Interviewer: The target is a DUF2147 domain-containing protein from Devosia, possibly just one domain of it: MRDSRYDVTLCGDGTQLCAELVWLGNGADNAENLPYLNTLLIDHAQQTRPNQWKGDLHIYGQTAAGTITQVSADQITLKGCVAFVICKSYQMYRYVE

The starting design is an 84-residue minibinder: NNAIKKDKKVIFEGPLIKFVNLEHFLKNILPYLSLEELKEIYDFMQELGFNGIEIDFEEYSKQKREHKKLDLDKVREILKEIKQ

Structure prediction before any mutation:
Amino acid sequence: MRDSRYDVTLCGDGTQLCAELVWLGNGADNAENLPYLNTLLIDHAQQTRPNQWKGDLHIYGQTAAGTITQVSADQITLKGCVAFVICKSYQMYRYVE
Amino acid sequence: NNAIKKDKKVIFEGPLIKFVNLEHFLKNILPYLSLEELKEIYDFMQELGFNGIEIDFEEYSKQKREHKKLDLDKVREILKEIKQ
């Protein structure tokens, strides 16, 4: 289900990655999730490869170790790990209005 | 060709990015499992049909922790409840 949208940009010195939660839909726009709307998921993740960044993910009051990989112009993979061991990957696709 | 640029908004859409009951439960029991016990629990989770969870066993082996005896049958029952 496509439940969230993120505004992803290069920030800081132009090599770092930022992502802001800008939309919740399909039932995800609820009282638990709405307080995080318009907050940063990723704040100045450091570039580690031409298509990859690492930094903290801010997930609803928790912090996870994040790896963001640009698979193509239209797709990124976000991997988040808690305790550096328990990891989950998300496929995110470019949204064009 | 790269979509992500400085000072340009590029919107990406996908599933809700959230760690929930499963990830919290696993985080709480990790300090007490041996590597072998963690592998058993991971195999059981795959048998139950949990998707998208990966265990970094190499990183787990590097971390120092104090093993405590856990009732793995109770862990398995909780995993079944989370899955339902």
């Amino acid at each position: 289900m496509r439940d969230s949208r993120y505004d992803v940009t290069l920030c800081g010195d132009g090599t770092q990655l930022c992502a802001e939660l800008v939309w919740l839909g399909n039932g995800a726009d609820n009282a638990e999730n709405l307080p995080y709307l318009n907050t940063l998921l990723i704040d100045h993740a450091q570039q580690t490869r031409p298509n990859q960044w690492k930094g903290d993910l801010h997930i609803y009051g928790q912090t996870a170790a994040g790896t963001i990989t640009q698979v193509s112009a239209d797709q990124i993979t976000l991997k988040g790990c808690v305790a550096f061991v328990i990891c989950k990957s998300y496929q995110m696709y470019r949204y064009v209005e | 060709n790269n979509a992500i640029k400085k000072d340009k908004k590029v919107i990406f859409e996908g599933p809700l990015i959230k760690f929930v009951n499963l990830e919290h439960f696993l985080k709480n029991i990790l300090p007490y499992l041996s590597l072998e016990e963690l592998k058993e629990i991971y195999d059981f989770m795959q048998e139950l049909g949990f998707n998208g969870i990966e265990i970094d066993f190499e990183e787990y082996s590097k971390q120092k922790r104090e093993h405590k005896k856990l009732d793995l049958d109770k862990v398995r029952e909780i995993l079944k409840e989370i899955k339902q």

Where do they meet?

Designer: Binder residues 10 to 14 form a strand that pairs with the target's backbone around S4 to V8. The following loop lies near the target's Y60 and Y90, while later helices and loops meet its stretch from V82 to K88. Every structure and outcome here is computed by a prediction model, with nothing measured in a lab.

Interviewer: The first round changes the binder's V to T at position 10. What happens?

Designer: It ranks about the same, so the parent sequence, the best so far, stays. Both side chains are branched and suit a strand. T10 keeps the backbone pairing with target V8 and the contact with R94, adding a hydrogen bond to target D7, while bonds to target T9 disappear.

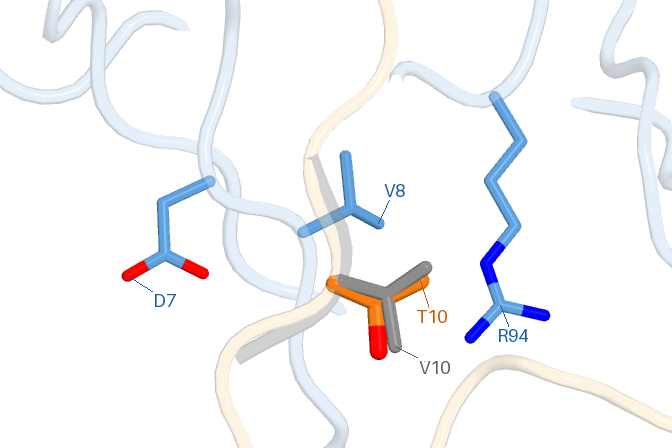
V to T at position 10 near target D7, V8 and R94, with the old side chain gray, the new one orange and target residues blue. Dashes in these pictures mark polar contacts in a single prediction; the text follows the consensus of the predictions, so the two can differ.

Interviewer: And I to K at position 11?

Designer: Predicted affinity holds level, and the change is dropped. Lysine forms a salt bridge with target D7 and still lies against R5 and Y95, but loses Y6. The new charge pair may only offset the lost packing.

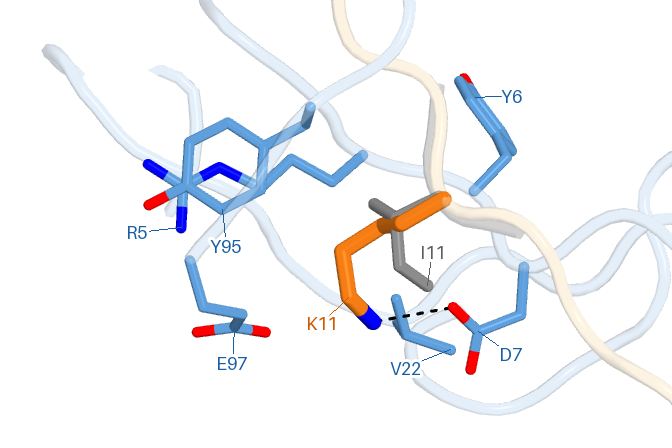
I to K at position 11, with target R5, Y6, D7 and Y95.

Interviewer: What about K to D at position 6 with L to M at position 30?

Designer: Computed binding goes down. Methionine touches target V85 and I86 just as leucine does. Position 6 goes from a faint contact to no steady one, and its neighbors lose backbone hydrogen bonds to target T9 and L10. Either change could be responsible.

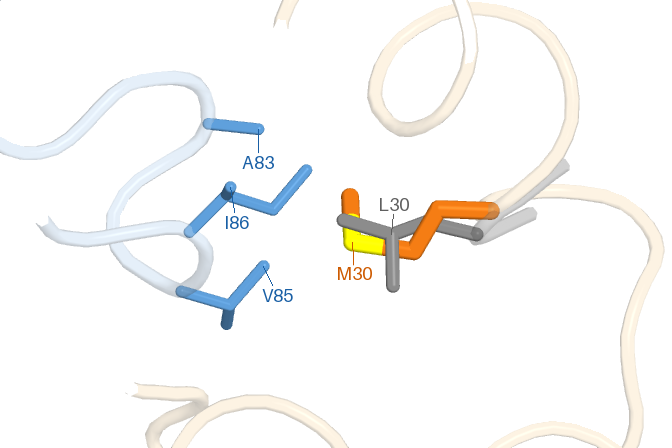
L to M at position 30, with target A83, V85 and I86.

Interviewer: Next come I to V at position 4 and L to I at position 16.

Designer: The ranking hardly moves, and neither is kept. The shorter valine retains target V8, T9 and L10 but no longer reaches L17 or Q70. Isoleucine preserves the loop's contact with target Y60.

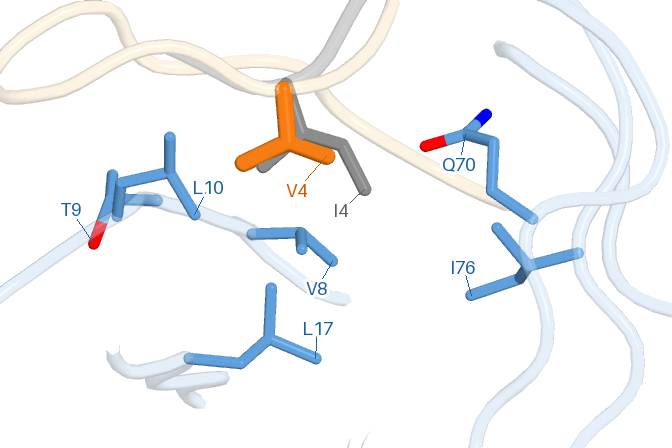
I to V at position 4, with target V8, T9, L10, L17 and Q70.

Interviewer: How about K to R at position 18 with K to A at position 27?

Designer: This pair ranks higher and becomes the parent sequence. Arginine keeps the salt bridge to target E32 and the contacts with Y60 and Y90, though the hydrogen bond to N33 goes. Alanine only grazes the target. Nearby, binder L16 gains backbone hydrogen bonds to target D3 and S4. The loop may sit better, but neither change can be credited alone.

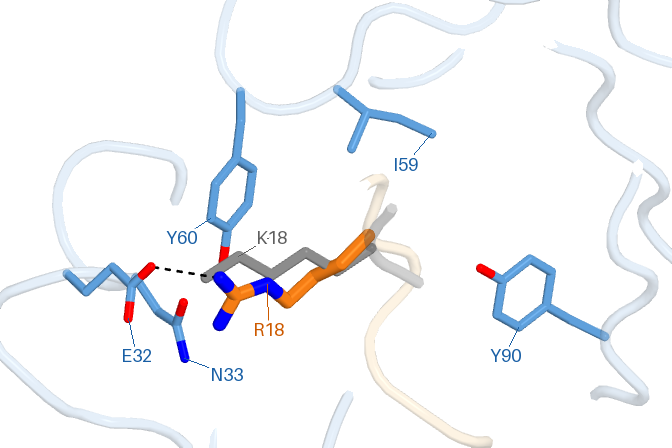
K to R at position 18, with target E32, N33, Y60 and Y90.

Interviewer: Now I to V at position 4 again, with L to W at position 16?

Designer: Predicted affinity falls. Valine loses target Q70, while tryptophan reaches much more of the target, including L21, L24, L41 and I59. Since valine was tolerated in an earlier pair, I suspect the bulky ring, without proof. Touching more does not guarantee a better fit.

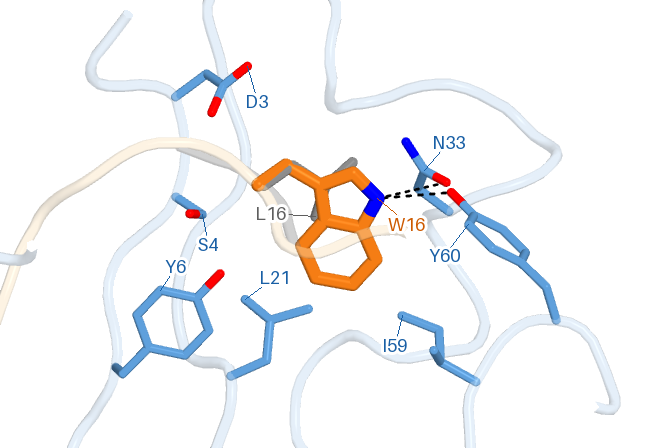
L to W at position 16, with target S4, L21, N33, I59 and Y60.

Interviewer: Take I to V at position 53, E to G at position 54 and Y to W at position 60.

Designer: That design ranks far lower. Binder positions 53 and 60 still meet target K88 and V85, respectively. Glycine keeps the backbone bond to target C87 but has no side chain to rest against it. Its flexibility might loosen this loop, though the three effects cannot be separated.

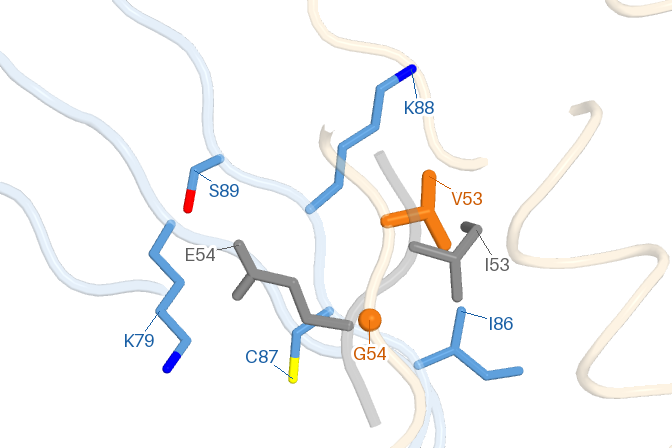
E to G at position 54 and I to V at position 53, with target K79, C87 and K88.

Interviewer: What does V to D at position 20 do?

Designer: Computed binding goes up, and D20 joins the parent sequence. Neither residue has a steady target contact, so the contacts don't explain the gain. Aspartate may favor a useful loop shape just before the binder's first helix.

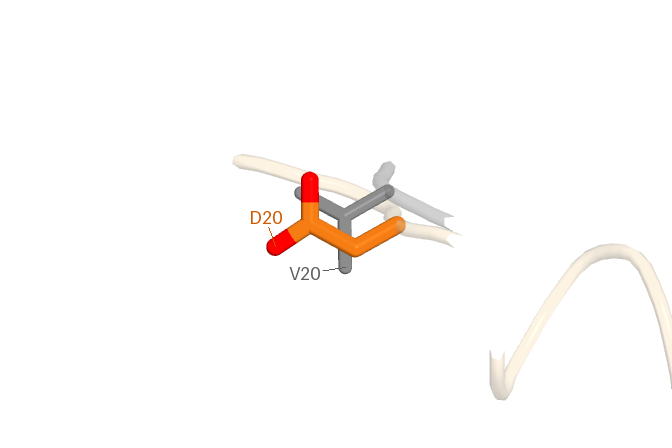
V to D at position 20, with no target residue close enough to draw.

Interviewer: And V to W at position 10?

Designer: Predicted affinity is essentially unchanged, so valine stays. Tryptophan keeps the strand pairing and adds side-chain contact with target V8 and Q70, while bonds to target T9 and L10 vanish. As with threonine, the backbone seems to matter most here.

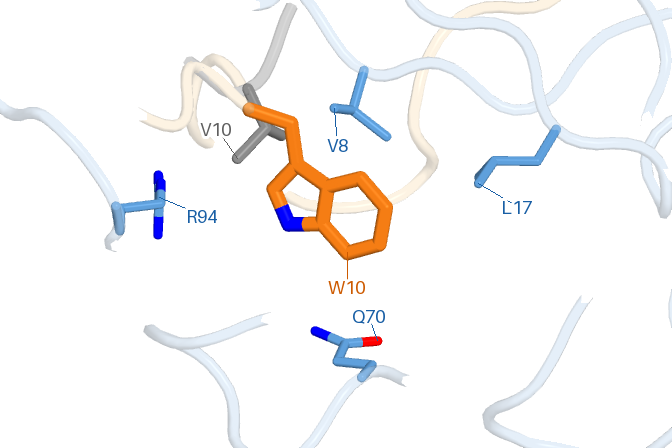
V to W at position 10, with target V8, Q70 and R94.

Interviewer: Suppose we make R to K at position 18, E to D at position 23 and A to K at position 27.

Designer: It ranks lower. K18 keeps the salt bridge to target E32 but loses hydrogen bonds to N33, K88 and Y90. D23 still pairs with target K88 but leaves I86. K27 gains a hydrogen bond to target Q62, apparently too little to compensate.

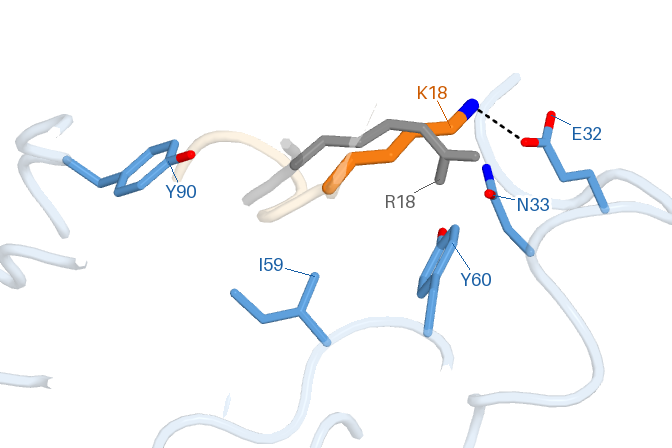
R to K at position 18, with target E32, N33, Y60 and Y90.

Interviewer: What about I to P at position 17?

Designer: Predicted affinity rises, and proline enters the parent sequence. It gives up target Y6, I59 and M92, keeps L78 and Y90, and picks up L57. Binder P15 also gains a backbone hydrogen bond to target Y6. Proline restricts the backbone, so it may hold the loop in a shape suited to this hydrophobic patch.

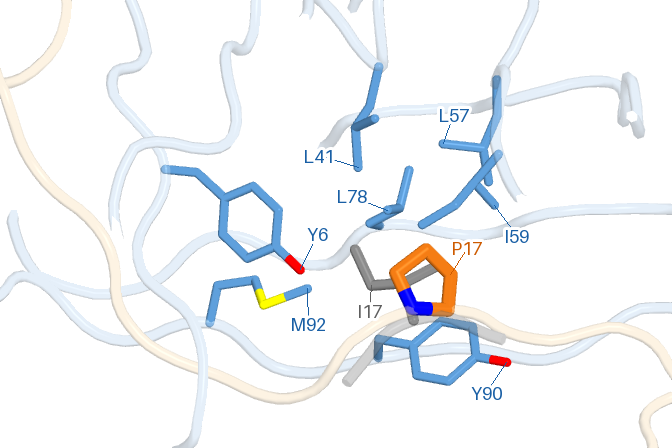
I to P at position 17, with target Y6, L57, I59, L78 and Y90.

Interviewer: And E to D at position 23 on its own?

Designer: Computed binding goes down. The salt bridge to target K88 survives, and binder D20 forms another, but the shorter side chain no longer lies against target I86 and K88. Glutamate's length seems to count alongside its charge.

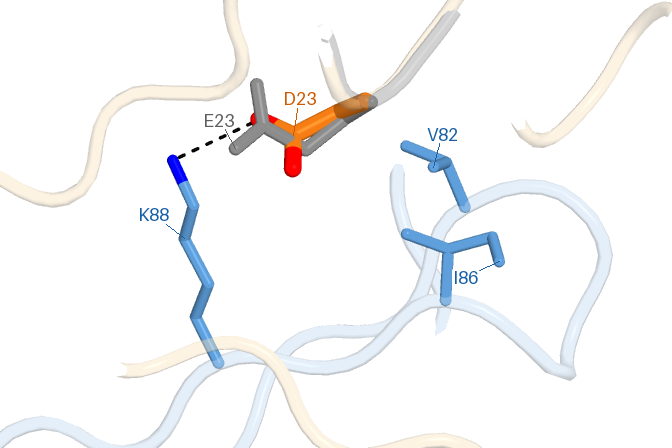
E to D at position 23, with target V82, I86 and K88.

Interviewer: Then G to R at position 14 with Y to F at position 60?

Designer: Predicted affinity falls steeply. Binder F60 still touches target V85. Arginine reaches target Y6, Y90 and M92, but the backbone pairing with D3 goes, as do binder P15's bonds to target S4 and Y6. A large side chain may crowd the strand's end, although this pair doesn't isolate it.

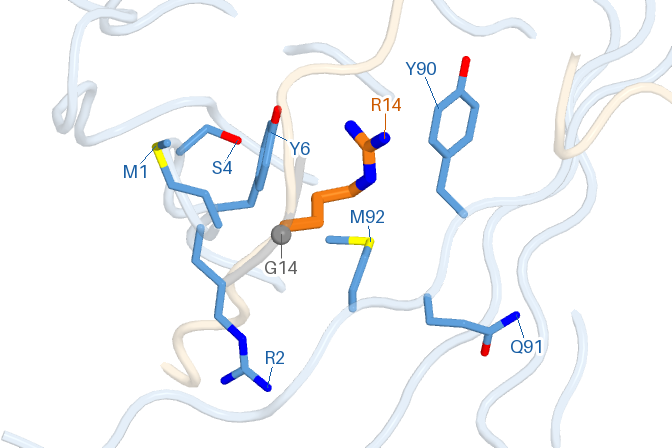
G to R at position 14, with target S4, Y6, Y90 and M92.

Interviewer: How do I to A at position 4, F to L at position 19 and A to W at position 27 fare?

Designer: Together they rank much lower. Alanine loses target V8 and Q70. Leucine keeps V82 but gives up the target's L57, A64, G80 and K88, which the phenylalanine ring covers. Tryptophan adds contact with target Q62. Lost packing at two sites is a plausible cause.

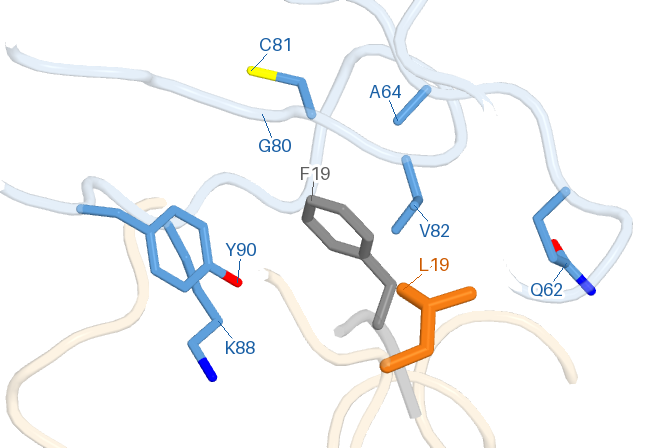
F to L at position 19, with target Q62, A64, G80, V82 and K88.

Interviewer: What happens with E to L at position 23?

Designer: Computed binding goes down sharply. Leucine cannot form the salt bridge to target K88 and only brushes I86. Binder R18 also loses its bridge to target E32. Taken with the aspartate result, this suggests the site wants both negative charge and reach.

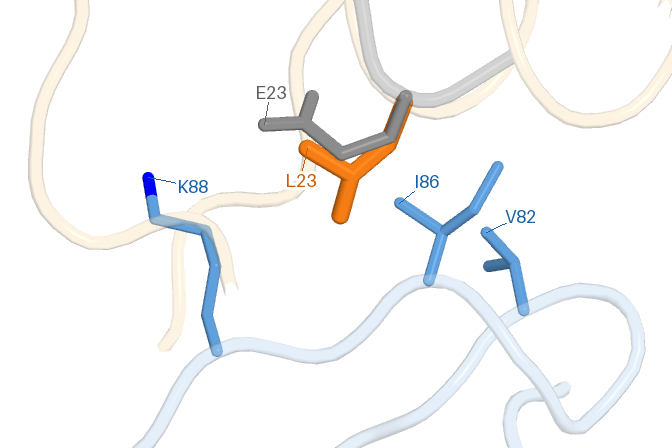
E to L at position 23, with target V82, I86 and K88.

Interviewer: Consider F to R at position 12, H to N at position 24 and I to G at position 53.

Designer: The design ranks far lower. Arginine loses target Q75, M92 and R94, and brings charge into a largely hydrophobic spot. Asparagine keeps the hydrogen bond to target Q62 but loses V82, and glycine scarcely reaches target K88. Any of these could contribute.

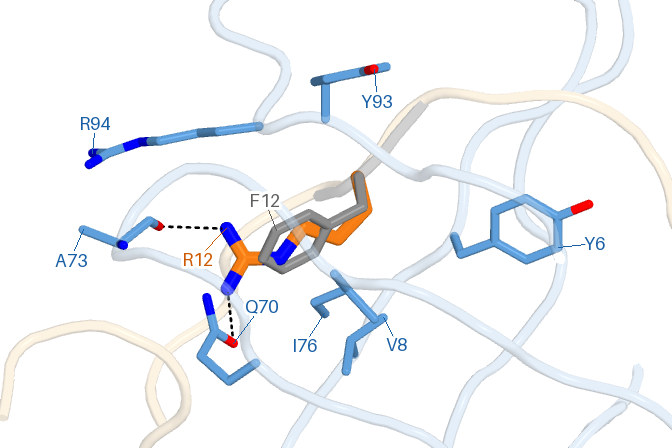
F to R at position 12, with target Y6, V8, I76, Y93 and R94.

Interviewer: And P to A at position 15?

Designer: Computed binding stays about level, so proline remains. Alanine has only faint contact with target S4, Y6, Y90 and M92, but binder L16 gains backbone bonds to target D3 and S4, which may compensate.

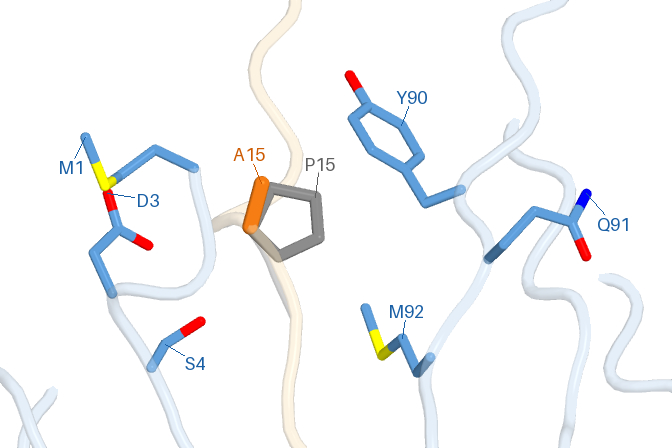
P to A at position 15, with target D3, S4, Y90 and M92.

Interviewer: What of I to M at position 4, Y to A at position 60 and Q to I at position 63?

Designer: Predicted affinity rises, and all three pass into the parent sequence. Flexible methionine trades target T9 for L17. Alanine still touches target V85, and isoleucine joins it there in place of glutamine's hydrogen bond to target A83. Nonpolar contact plausibly suits both patches, but the gain belongs to the set.

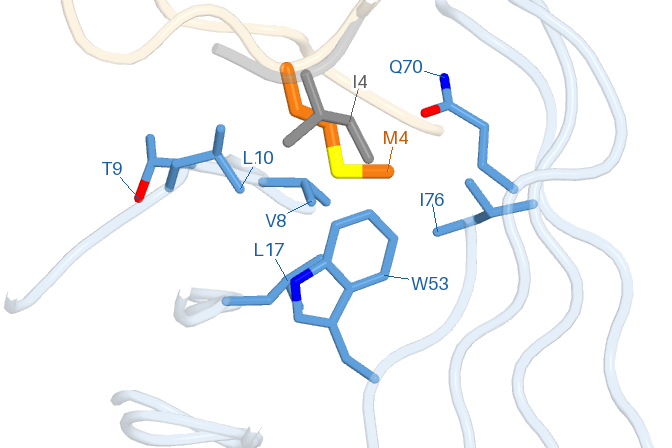
I to M at position 4, with target V8, T9, L10, L17 and Q70.

Interviewer: And N to S at position 2?

Designer: It ranks much the same and is not kept. Neither small polar residue has a steady contact with the target.

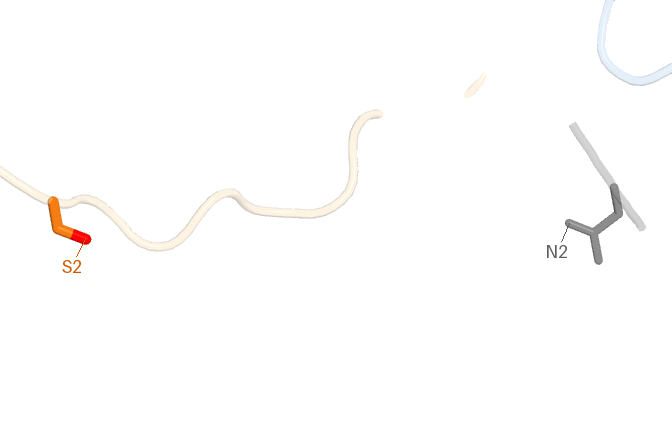
N to S at position 2, with the old binder overlaid on the new pose and no target residue close enough to draw.

Interviewer: Which design is best overall?

Designer: The one carrying M4, P17, R18, D20, A27, A60 and I63. It ranks far higher than the start, with a confidently predicted interface: NNAMKKDKKVIFEGPLPRFDNLEHFLANILPYLSLEELKEIYDFMQELGFNGIEIDFEEASKIKREHKKLDLDKVREILKEIKQ

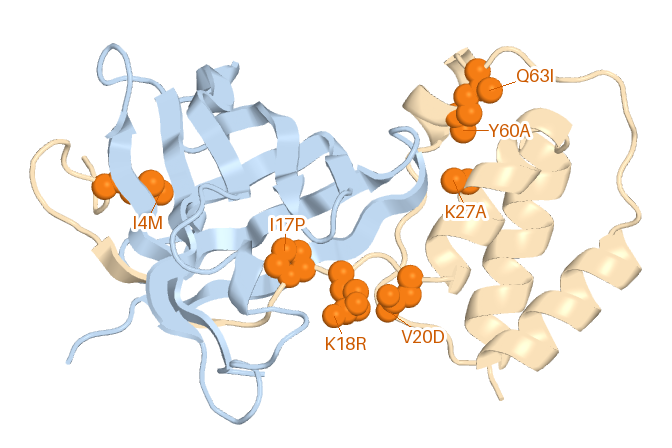
The final complex, with the target pale blue, the binder pale orange and side chains that differ from the start as orange spheres.

Interviewer: So what does this target want from a binder?

Designer: The predictions favor a paired strand at binder positions 10 to 14, with some side-chain freedom at 10 and 11. The clearest single preferences are proline at 17 against target L78 and Y90, aspartate at 20, and glutamate at 23 reaching target I86 and K88.

Less certainly, because the evidence comes from combined changes, they favor aromatic rings at binder positions 12 and 19, glycine at 14, arginine at 18 facing target E32, and alanine at 27. Nonpolar residues appear to suit position 4, near target V8 and L17, and positions 60 and 63, against target V85.

They argue against shortening or neutralizing the binder's E23 and, more tentatively, against bulk at 14 or 16 and glycine at 53 or 54.